# Antibody variants against flagellar protein FliT

Our target was the flagellar protein FliT from Psychromonas: MNNIKAKLEQIFEFEKELNILLDEEDYESFKQQQDLFAAQLKDFLKKYSQAELNEEITQLKRLDDLVEKLRERADIDAKKLKAQSLKMQRNKSKINAYK

Our starting antibody Fv, with each chain numbered sequentially, was: VH: EVQLVESGGGLVQPGGSLRLSCAASGFSFRVYSMNWVRQAPGKGLEWVGEIQRKVDGYTTHYAESVKGRFTISRDDSKNSLYLQMNSLKTEDTAVYYCARAVQDKNPRGYIYRYFDPWGQGTTVTVSS VL: DIVMTQTPLSLSVTPGQPASISCKSSQSLVDSDGVTHLNWVLQKPGQSPQRLIYEVSNRFSGVPDRFSGSGSGTDFTLKISRVEAEDVGVYYCMQLLDGYTFGQGTKLEIK

Modelled complex:
Amino acid sequence: MNNIKAKLEQIFEFEKELNILLDEEDYESFKQQQDLFAAQLKDFLKKYSQAELNEEITQLKRLDDLVEKLRERADIDAKKLKAQSLKMQRNKSKINAYK
Amino acid sequence: EVQLVESGGGLVQPGGSLRLSCAASGFSFRVYSMNWVRQAPGKGLEWVGEIQRKVDGYTTHYAESVKGRFTISRDDSKNSLYLQMNSLKTEDTAVYYCARAVQDKNPRGYIYRYFDPWGQGTTVTVSS
Amino acid sequence: DIVMTQTPLSLSVTPGQPASISCKSSQSLVDSDGVTHLNWVLQKPGQSPQRLIYEVSNRFSGVPDRFSGSGSGTDFTLKISRVEAEDVGVYYCMQLLDGYTFGQGTKLEIK
């Protein structure tokens, strides 16, 4: 039997796993899992009434804060990844020029 | 490189037991559901069962043909998937593959699924 | 359980000619979001299965555009416009709506 508290706990655990993927620099998995997370969060908010959600408002505010921090963190890592990719493309061009 | 490698296959008598392993590398094993699929000699692919990830509670599901006899487990700290096979029958003779289940978003924003990668397979022969 | 039925089970084709494989499910594969959970999987001789097509008609990266999928609901088709030697193998349709079920497979050979 799934209740709102059990579902919310699963969403928090999922958010924790997204942060671990960033710690590991596994950006391919992070992108896929982020899409799943967004879908699950959307379904959660549709499934429960406003009254049920209001009973969990403190935890929902905490989740919103965690999601915002995760987004900010992901943006920083995306800029780092883009810079690494551009460096690799430049090196590949230099190698091809010597051929 | 994303890779799965099965091991533990062999020859076993009916009624016997065998434990298969699947070693994962090149990806974050703990965030994916994992599957076993088998292929009897000269036959097609048959799904055996799944184990979901930690976030989903490690829930398992099995094909009716193996329910009660096979147990799927995983050890995320070892990046390993396991299949414990008990009360083996001759019809369990097959090549056993492990496969990673991937969920991804289509251009309309809805979730679709597929298996990738598959391992190379390990052969189980159940014979008197 | 959802039953997946493929026809033909074996297909022998002259190089350069088209091939067509049919797959029928015992019930609709469309979910409440309108996603049709039908994939095609290829197993080349001596190899493990590999992904080919997702959601009826979408080729995975690296799959040549001579492969096309079509269909709706319960009836699906995989077509190869011009068969090449590298296309030999066994093609499986696969439902992913409720559990996972494969068709019997269609073996494609070159004449």

Every structure and every effect on binding here came from computational prediction, and none was measured.

## The first and second heavy-chain loops

We began in CDR-H1, where trial 1 changed S to N at heavy-chain position 28. The computed result was tighter binding to the target.

The serine had hydrogen-bonded to target E24 and D26, with a backbone hydrogen bond to D26 as well. The asparagine kept only a bond to D26. Nearby, heavy-chain R30 lost target I20 and heavy-chain Y32 lost target S29. Farther away, heavy-chain Q103 gained a backbone hydrogen bond to target Q32, while light-chain D33 formed a salt bridge with target K46 and approached the like-charged D43. The local contacts did not explain the gain, so perhaps it came from the interface settling differently. This variant became the incumbent, the best design so far and the base for further mutations.

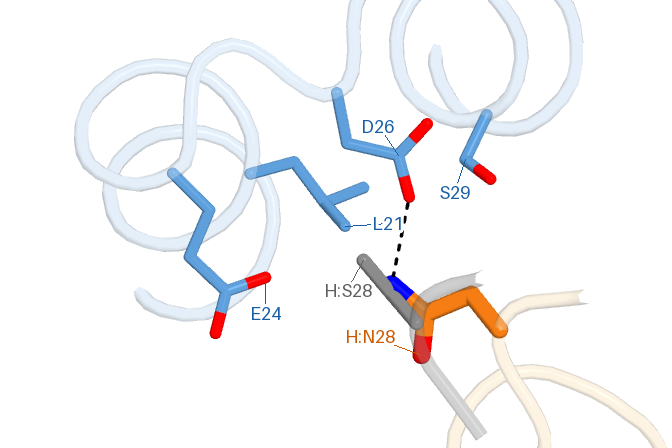
S to N at heavy-chain position 28, with the old side chain in gray, the new one in orange, and target L21, E24, D26 and S29 in blue. The close-ups each come from a single predicted structure, whose polar contacts are dashed; only those that persist from model to model count as bonds in the text.

Trial 2 took us to CDR-H2, with D to E at heavy-chain position 56. This left the antibody's predicted hold on the target about as it was. The aspartate had only grazed target Q10, and the glutamate, with the same charge and one more carbon, did likewise. The incumbent kept its aspartate.

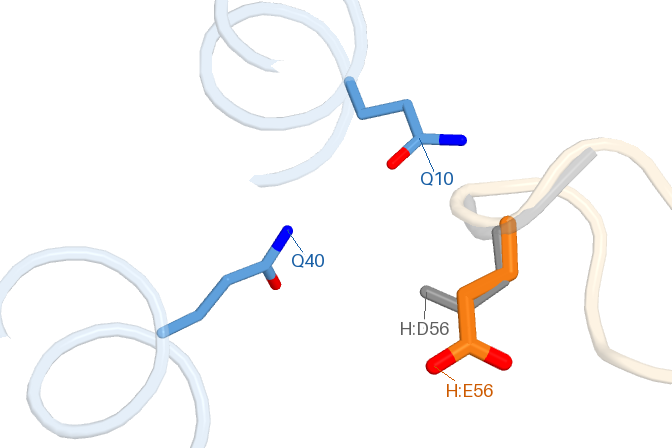
D to E at heavy-chain position 56, beside target Q10 and Q40.

## CDR-H1, CDR-H3 and the light-chain edge

Trial 3 paired two heavy-chain mutations, N to L at position 28 and I to H at position 111. Swapped into the incumbent, they impaired predicted binding.

Here the whole antibody sat differently. Heavy-chain N28 had hydrogen-bonded to D26 in a loop of the target, whereas the leucine lay against E17 and L21 on a target helix and made a backbone hydrogen bond to E17. In CDR-H3, I111 had rested on target L36 and A39, and the histidine found no lasting partner. So we had given up a polar contact and a hydrophobic one together, and either could have mattered. Neither mutation was kept.

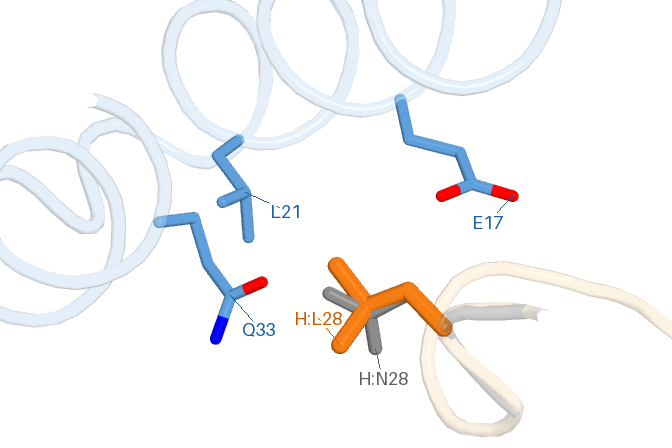
N to L at heavy-chain position 28, with the old binder laid onto the new pose and target E17, L21 and Q33 drawn.

Trial 4 combined Y to R at heavy-chain position 32 with D to K at light-chain position 33. These substitutions reduced the modelled affinity.

You might have expected otherwise from the contacts. Heavy-chain Y32 had only brushed target Q32, and the arginine hydrogen-bonded to it. Light-chain D33, in CDR-L1, had been attracted to target K46 but close to the negative D43, and the lysine formed a salt bridge with D43 instead. Meanwhile, heavy-chain I111 lost its contact with target A39. That loss may have contributed, but we could not assign it to either mutation. The incumbent stayed.

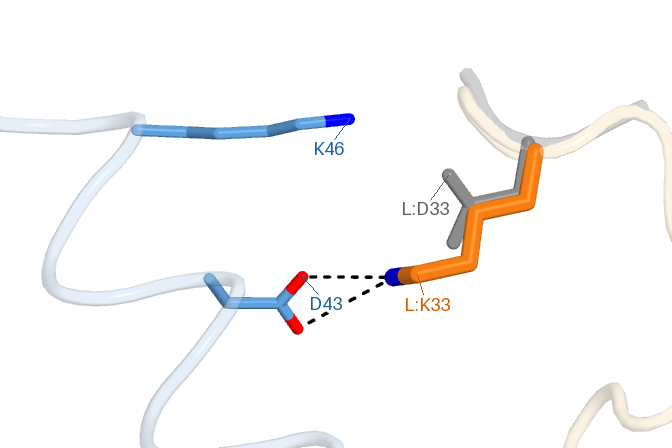
D to K at light-chain position 33, near target D43 and K46.

Trial 5 changed two neighbours in CDR-H3, Q to V at heavy-chain position 103 and D to N at position 104. The prediction for this pair suggested poorer binding.

Heavy-chain Q103 had leaned on target L36 and made a backbone hydrogen bond to Q32, while heavy-chain D104 had sat near another negative charge, target D35. In principle, asparagine would have relieved that repulsion, and a branched valine might have altered the loop's shape. But the variant could not be placed reliably on the target, so we had no new contacts with which to check either idea. Both mutations were dropped.

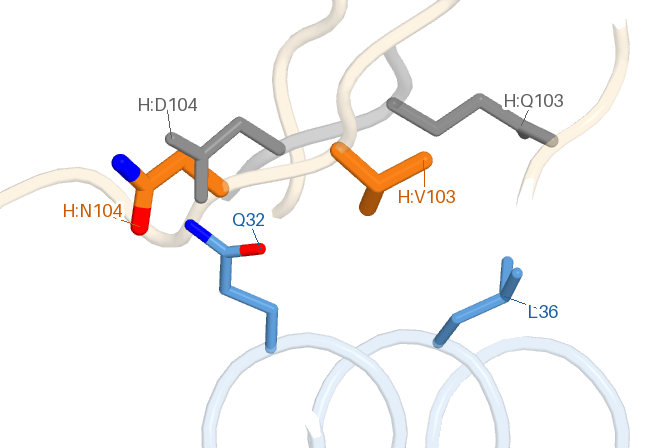
Q to V at heavy-chain position 103 and D to N at position 104, with target Q32 and L36.

## Around the target's acidic side chains

Trial 6 was K to R at heavy-chain position 54, in CDR-H2. Binding was computed to be tighter than the incumbent's.

The lysine had made no persistent contact with the target. The arginine formed salt bridges with both E13 and E17, which lay one turn apart on a target helix. Notice that the charge had not changed. The likely difference was geometry, with arginine's longer reach and broad guanidinium group able to engage both carboxylates. Heavy-chain R54 joined N28 in the incumbent.

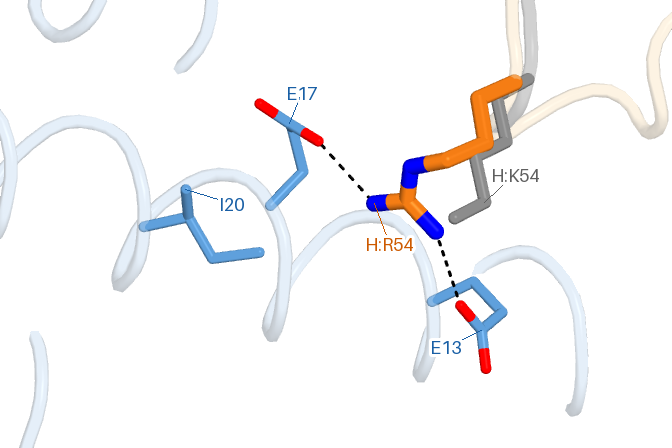
K to R at heavy-chain position 54, with target E13, E17 and I20.

In trial 7, D to L at light-chain position 33 left the predicted grip on the target much the same.

In this incumbent, the aspartate had sat near the like-charged target D43, without its earlier bridge to K46. The leucine removed that repulsion and rested against D43. Along the heavy chain, K105 gained contact with target A39, R108 a backbone hydrogen bond to target K42, and Y110 a hydrogen bond to target K46. The contacts did not reveal why all this brought no advantage, and the aspartate stayed.

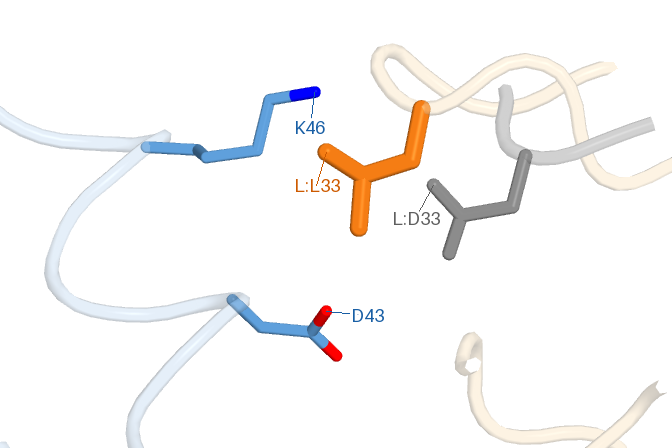
D to L at light-chain position 33, alongside target D43 and K46.

Trial 8 brought together D to E at heavy-chain position 56 and K to V at heavy-chain position 105. Introduced into the incumbent, they boosted predicted binding by a large margin.

Heavy-chain D56 had no stable contact at this point, and the glutamate only skimmed target Q10 and Q40. More happened in CDR-H3. The lysine had lain against target D35 and formed a salt bridge with it, whereas the valine gave up the bridge and nestled against D35 and A39. Heavy-chain G109 also gained a backbone hydrogen bond to target K42, and heavy-chain I111 extended its packing to target Q40.

Since the glutamate alone had been neutral in trial 2, the valine was the likelier cause, although that test preceded heavy-chain R54. Plausibly, a compact hydrophobic side chain let the loop fit the helix more closely. Both mutations were carried forward.

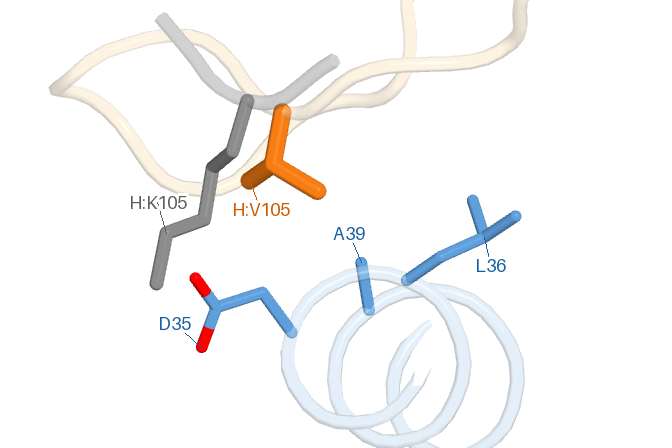
K to V at heavy-chain position 105, with target D35, L36 and A39.

## Side chains facing the target helices

Trial 9 made two heavy-chain mutations, Q to Y at position 103 and Y to W at position 110. Together they were roughly neutral for predicted affinity.

The new tyrosine did what the glutamine had done, lying on target L36 and keeping the backbone hydrogen bond to Q32. Heavy-chain Y110 had made only glancing contact with target K42 and K46, and the tryptophan settled against K42. The larger rings were apparently accommodated without adding much, and neither was kept.

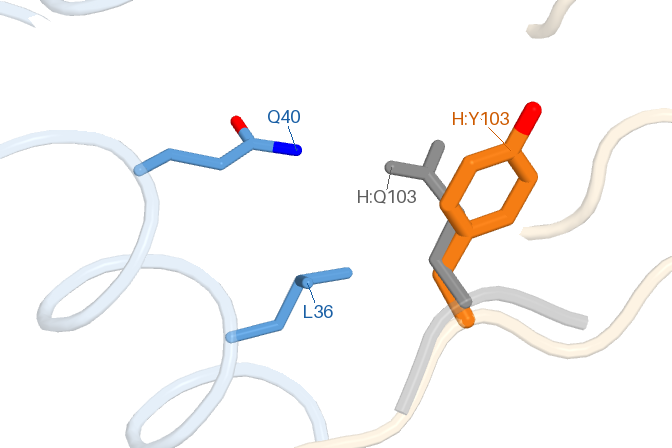
Q to Y at heavy-chain position 103, with target L36 and Q40.

Trial 10 was V to K at heavy-chain position 55. The prediction pointed to far poorer binding.

The valine had been tucked against target E13, F14 and E17. With two glutamates there, lysine might have looked attractive, yet no trustworthy arrangement of the complex emerged. My reading was that this site needed a short nonpolar group against the phenylalanine and the carbon stems of the glutamates, whose charges already had a partner in heavy-chain R54. The valine remained.

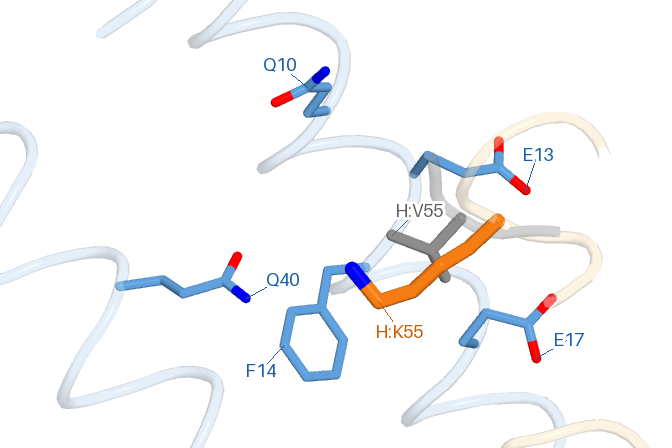
V to K at heavy-chain position 55, among target Q10, E13, F14, E17 and Q40.

For trial 11, I to D at heavy-chain position 111, the calculation gave weaker binding.

The isoleucine had covered target L36, A39 and Q40. The aspartate hardly reached L36 and Q40 and lost A39 altogether. Heavy-chain V105 picked up contact with target L36, evidently without making up the difference. A short, charged side chain was probably a poor match for this largely nonpolar patch, and the incumbent kept its isoleucine.

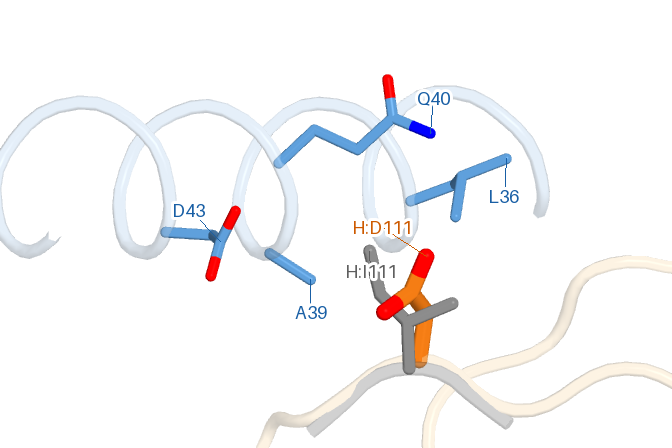
I to D at heavy-chain position 111, with target L36, A39, Q40 and D43.

Trial 12, V to H at heavy-chain position 31, left the modelled hold looser than the incumbent's.

The valine had fitted against target E17, L21 and Q33. The histidine kept those contacts and added a hydrogen bond to E17, and heavy-chain Y32 gained one to target Q32. But consider the losses. Heavy-chain N28 no longer bonded to target D26, heavy-chain R30 stopped packing against target E17, and heavy-chain Q103 lost its backbone bond to target Q32. The rigid, polar ring seemed to fit only at the expense of other contacts, and it was not kept.

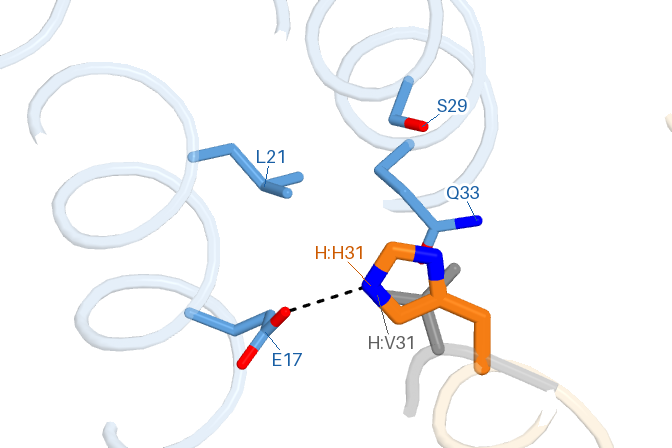
V to H at heavy-chain position 31, with target E17, L21, S29 and Q33.

Trial 13 combined V to L at heavy-chain position 31 with Y to D at heavy-chain position 110. Placed in the incumbent, these changes did not appreciably alter expected binding.

Like the valine, the leucine lay against target E17, L21 and Q33, suggesting room for a somewhat larger aliphatic group. The aspartate replaced the tyrosine's faint contacts with a salt bridge to target K42, but it also came close to target D43. Attraction and repulsion may have cancelled, as may the effects of the two mutations. The incumbent stood.

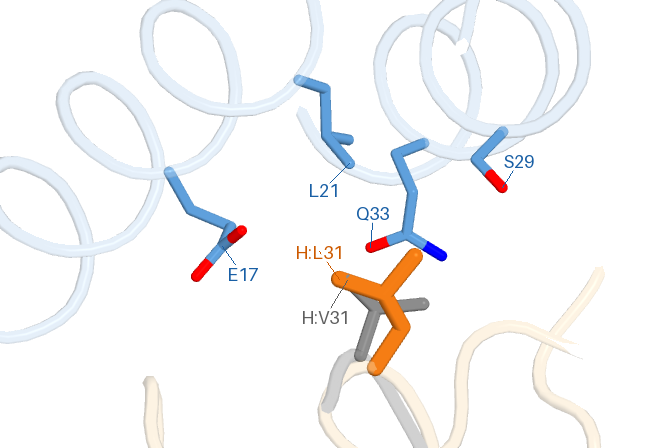
V to L at heavy-chain position 31, with target E17, L21, S29 and Q33.

## Along the CDR-H3 loop

Trial 14 was G to R at heavy-chain position 109. This substitution was essentially neutral for computed affinity. Both residues made the same backbone hydrogen bond to target K42, and the long new side chain found no additional partner. The glycine stayed.

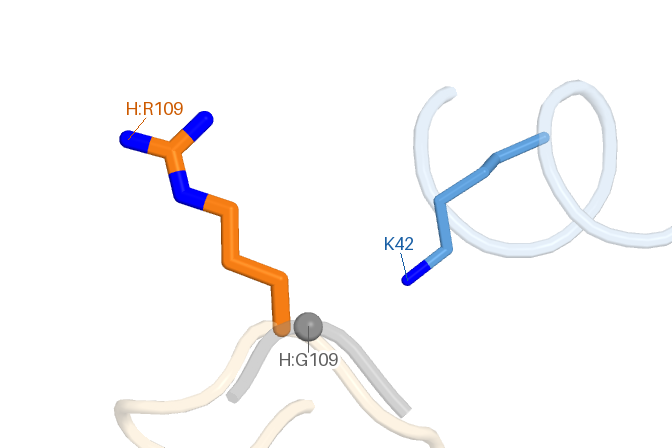
G to R at heavy-chain position 109, beside target K42.

Trial 15 paired Q to S at heavy-chain position 103 with G to A at heavy-chain position 109. Modelling suggested about unchanged binding.

The serine preserved the glutamine's contact with target L36 and its backbone hydrogen bond to Q32, while the alanine preserved the backbone bond to target K42. Reliance on backbone bonds probably helped both positions tolerate these replacements. Neither mutation was adopted.

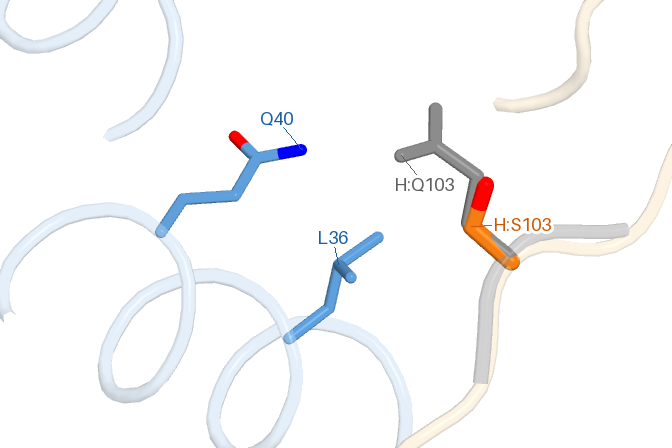
Q to S at heavy-chain position 103, with target L36 and Q40.

## The whole interface

The best design overall was therefore the one from trial 8, predicted to bind far better than the start, with a confidently modelled interface. Its heavy chain carried S to N at position 28, K to R at position 54, D to E at position 56 and K to V at position 105.

Its sequence was: VH: EVQLVESGGGLVQPGGSLRLSCAASGFNFRVYSMNWVRQAPGKGLEWVGEIQRRVEGYTTHYAESVKGRFTISRDDSKNSLYLQMNSLKTEDTAVYYCARAVQDVNPRGYIYRYFDPWGQGTTVTVSS VL: DIVMTQTPLSLSVTPGQPASISCKSSQSLVDSDGVTHLNWVLQKPGQSPQRLIYEVSNRFSGVPDRFSGSGSGTDFTLKISRVEAEDVGVYYCMQLLDGYTFGQGTKLEIK

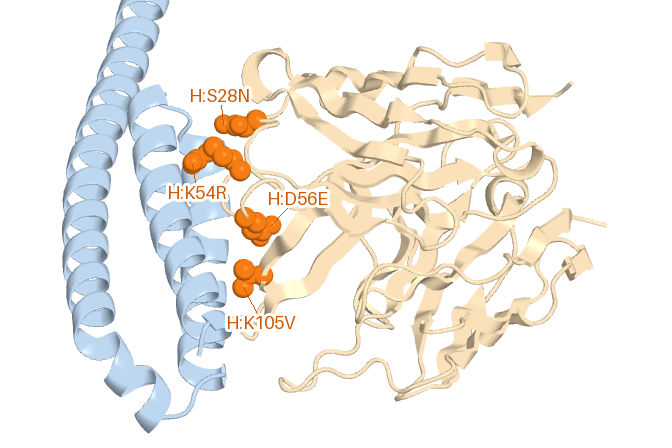
The final complex, with the target in pale blue, the binder in pale orange and the side chains that differ from the start as orange spheres.

So what did this target want? Around its E13, E17 and E24, the predictions favored arginine at heavy-chain position 54, alongside the salt bridges of heavy-chain R30. That residue was never varied, nor was heavy-chain R53, which met target F14 and Q33. Facing target D26, asparagine was preferred to serine at heavy-chain position 28.

Against the helices, the predictions favored aliphatic heavy-chain residues: valine or leucine at 31, valine at 55, probably valine at 105, and isoleucine at 111. Heavy-chain positions 103 and 109 supplied backbone hydrogen bonds and accepted several side chains, while no variant at heavy-chain 110 or light-chain 33 came out ahead.

The predictions argued against lysine at heavy-chain 55 above all, and also against aspartate at 111 and histidine at 31. They favored keeping those packing positions nonpolar, even where a nearby target residue offered a salt bridge or a hydrogen bond.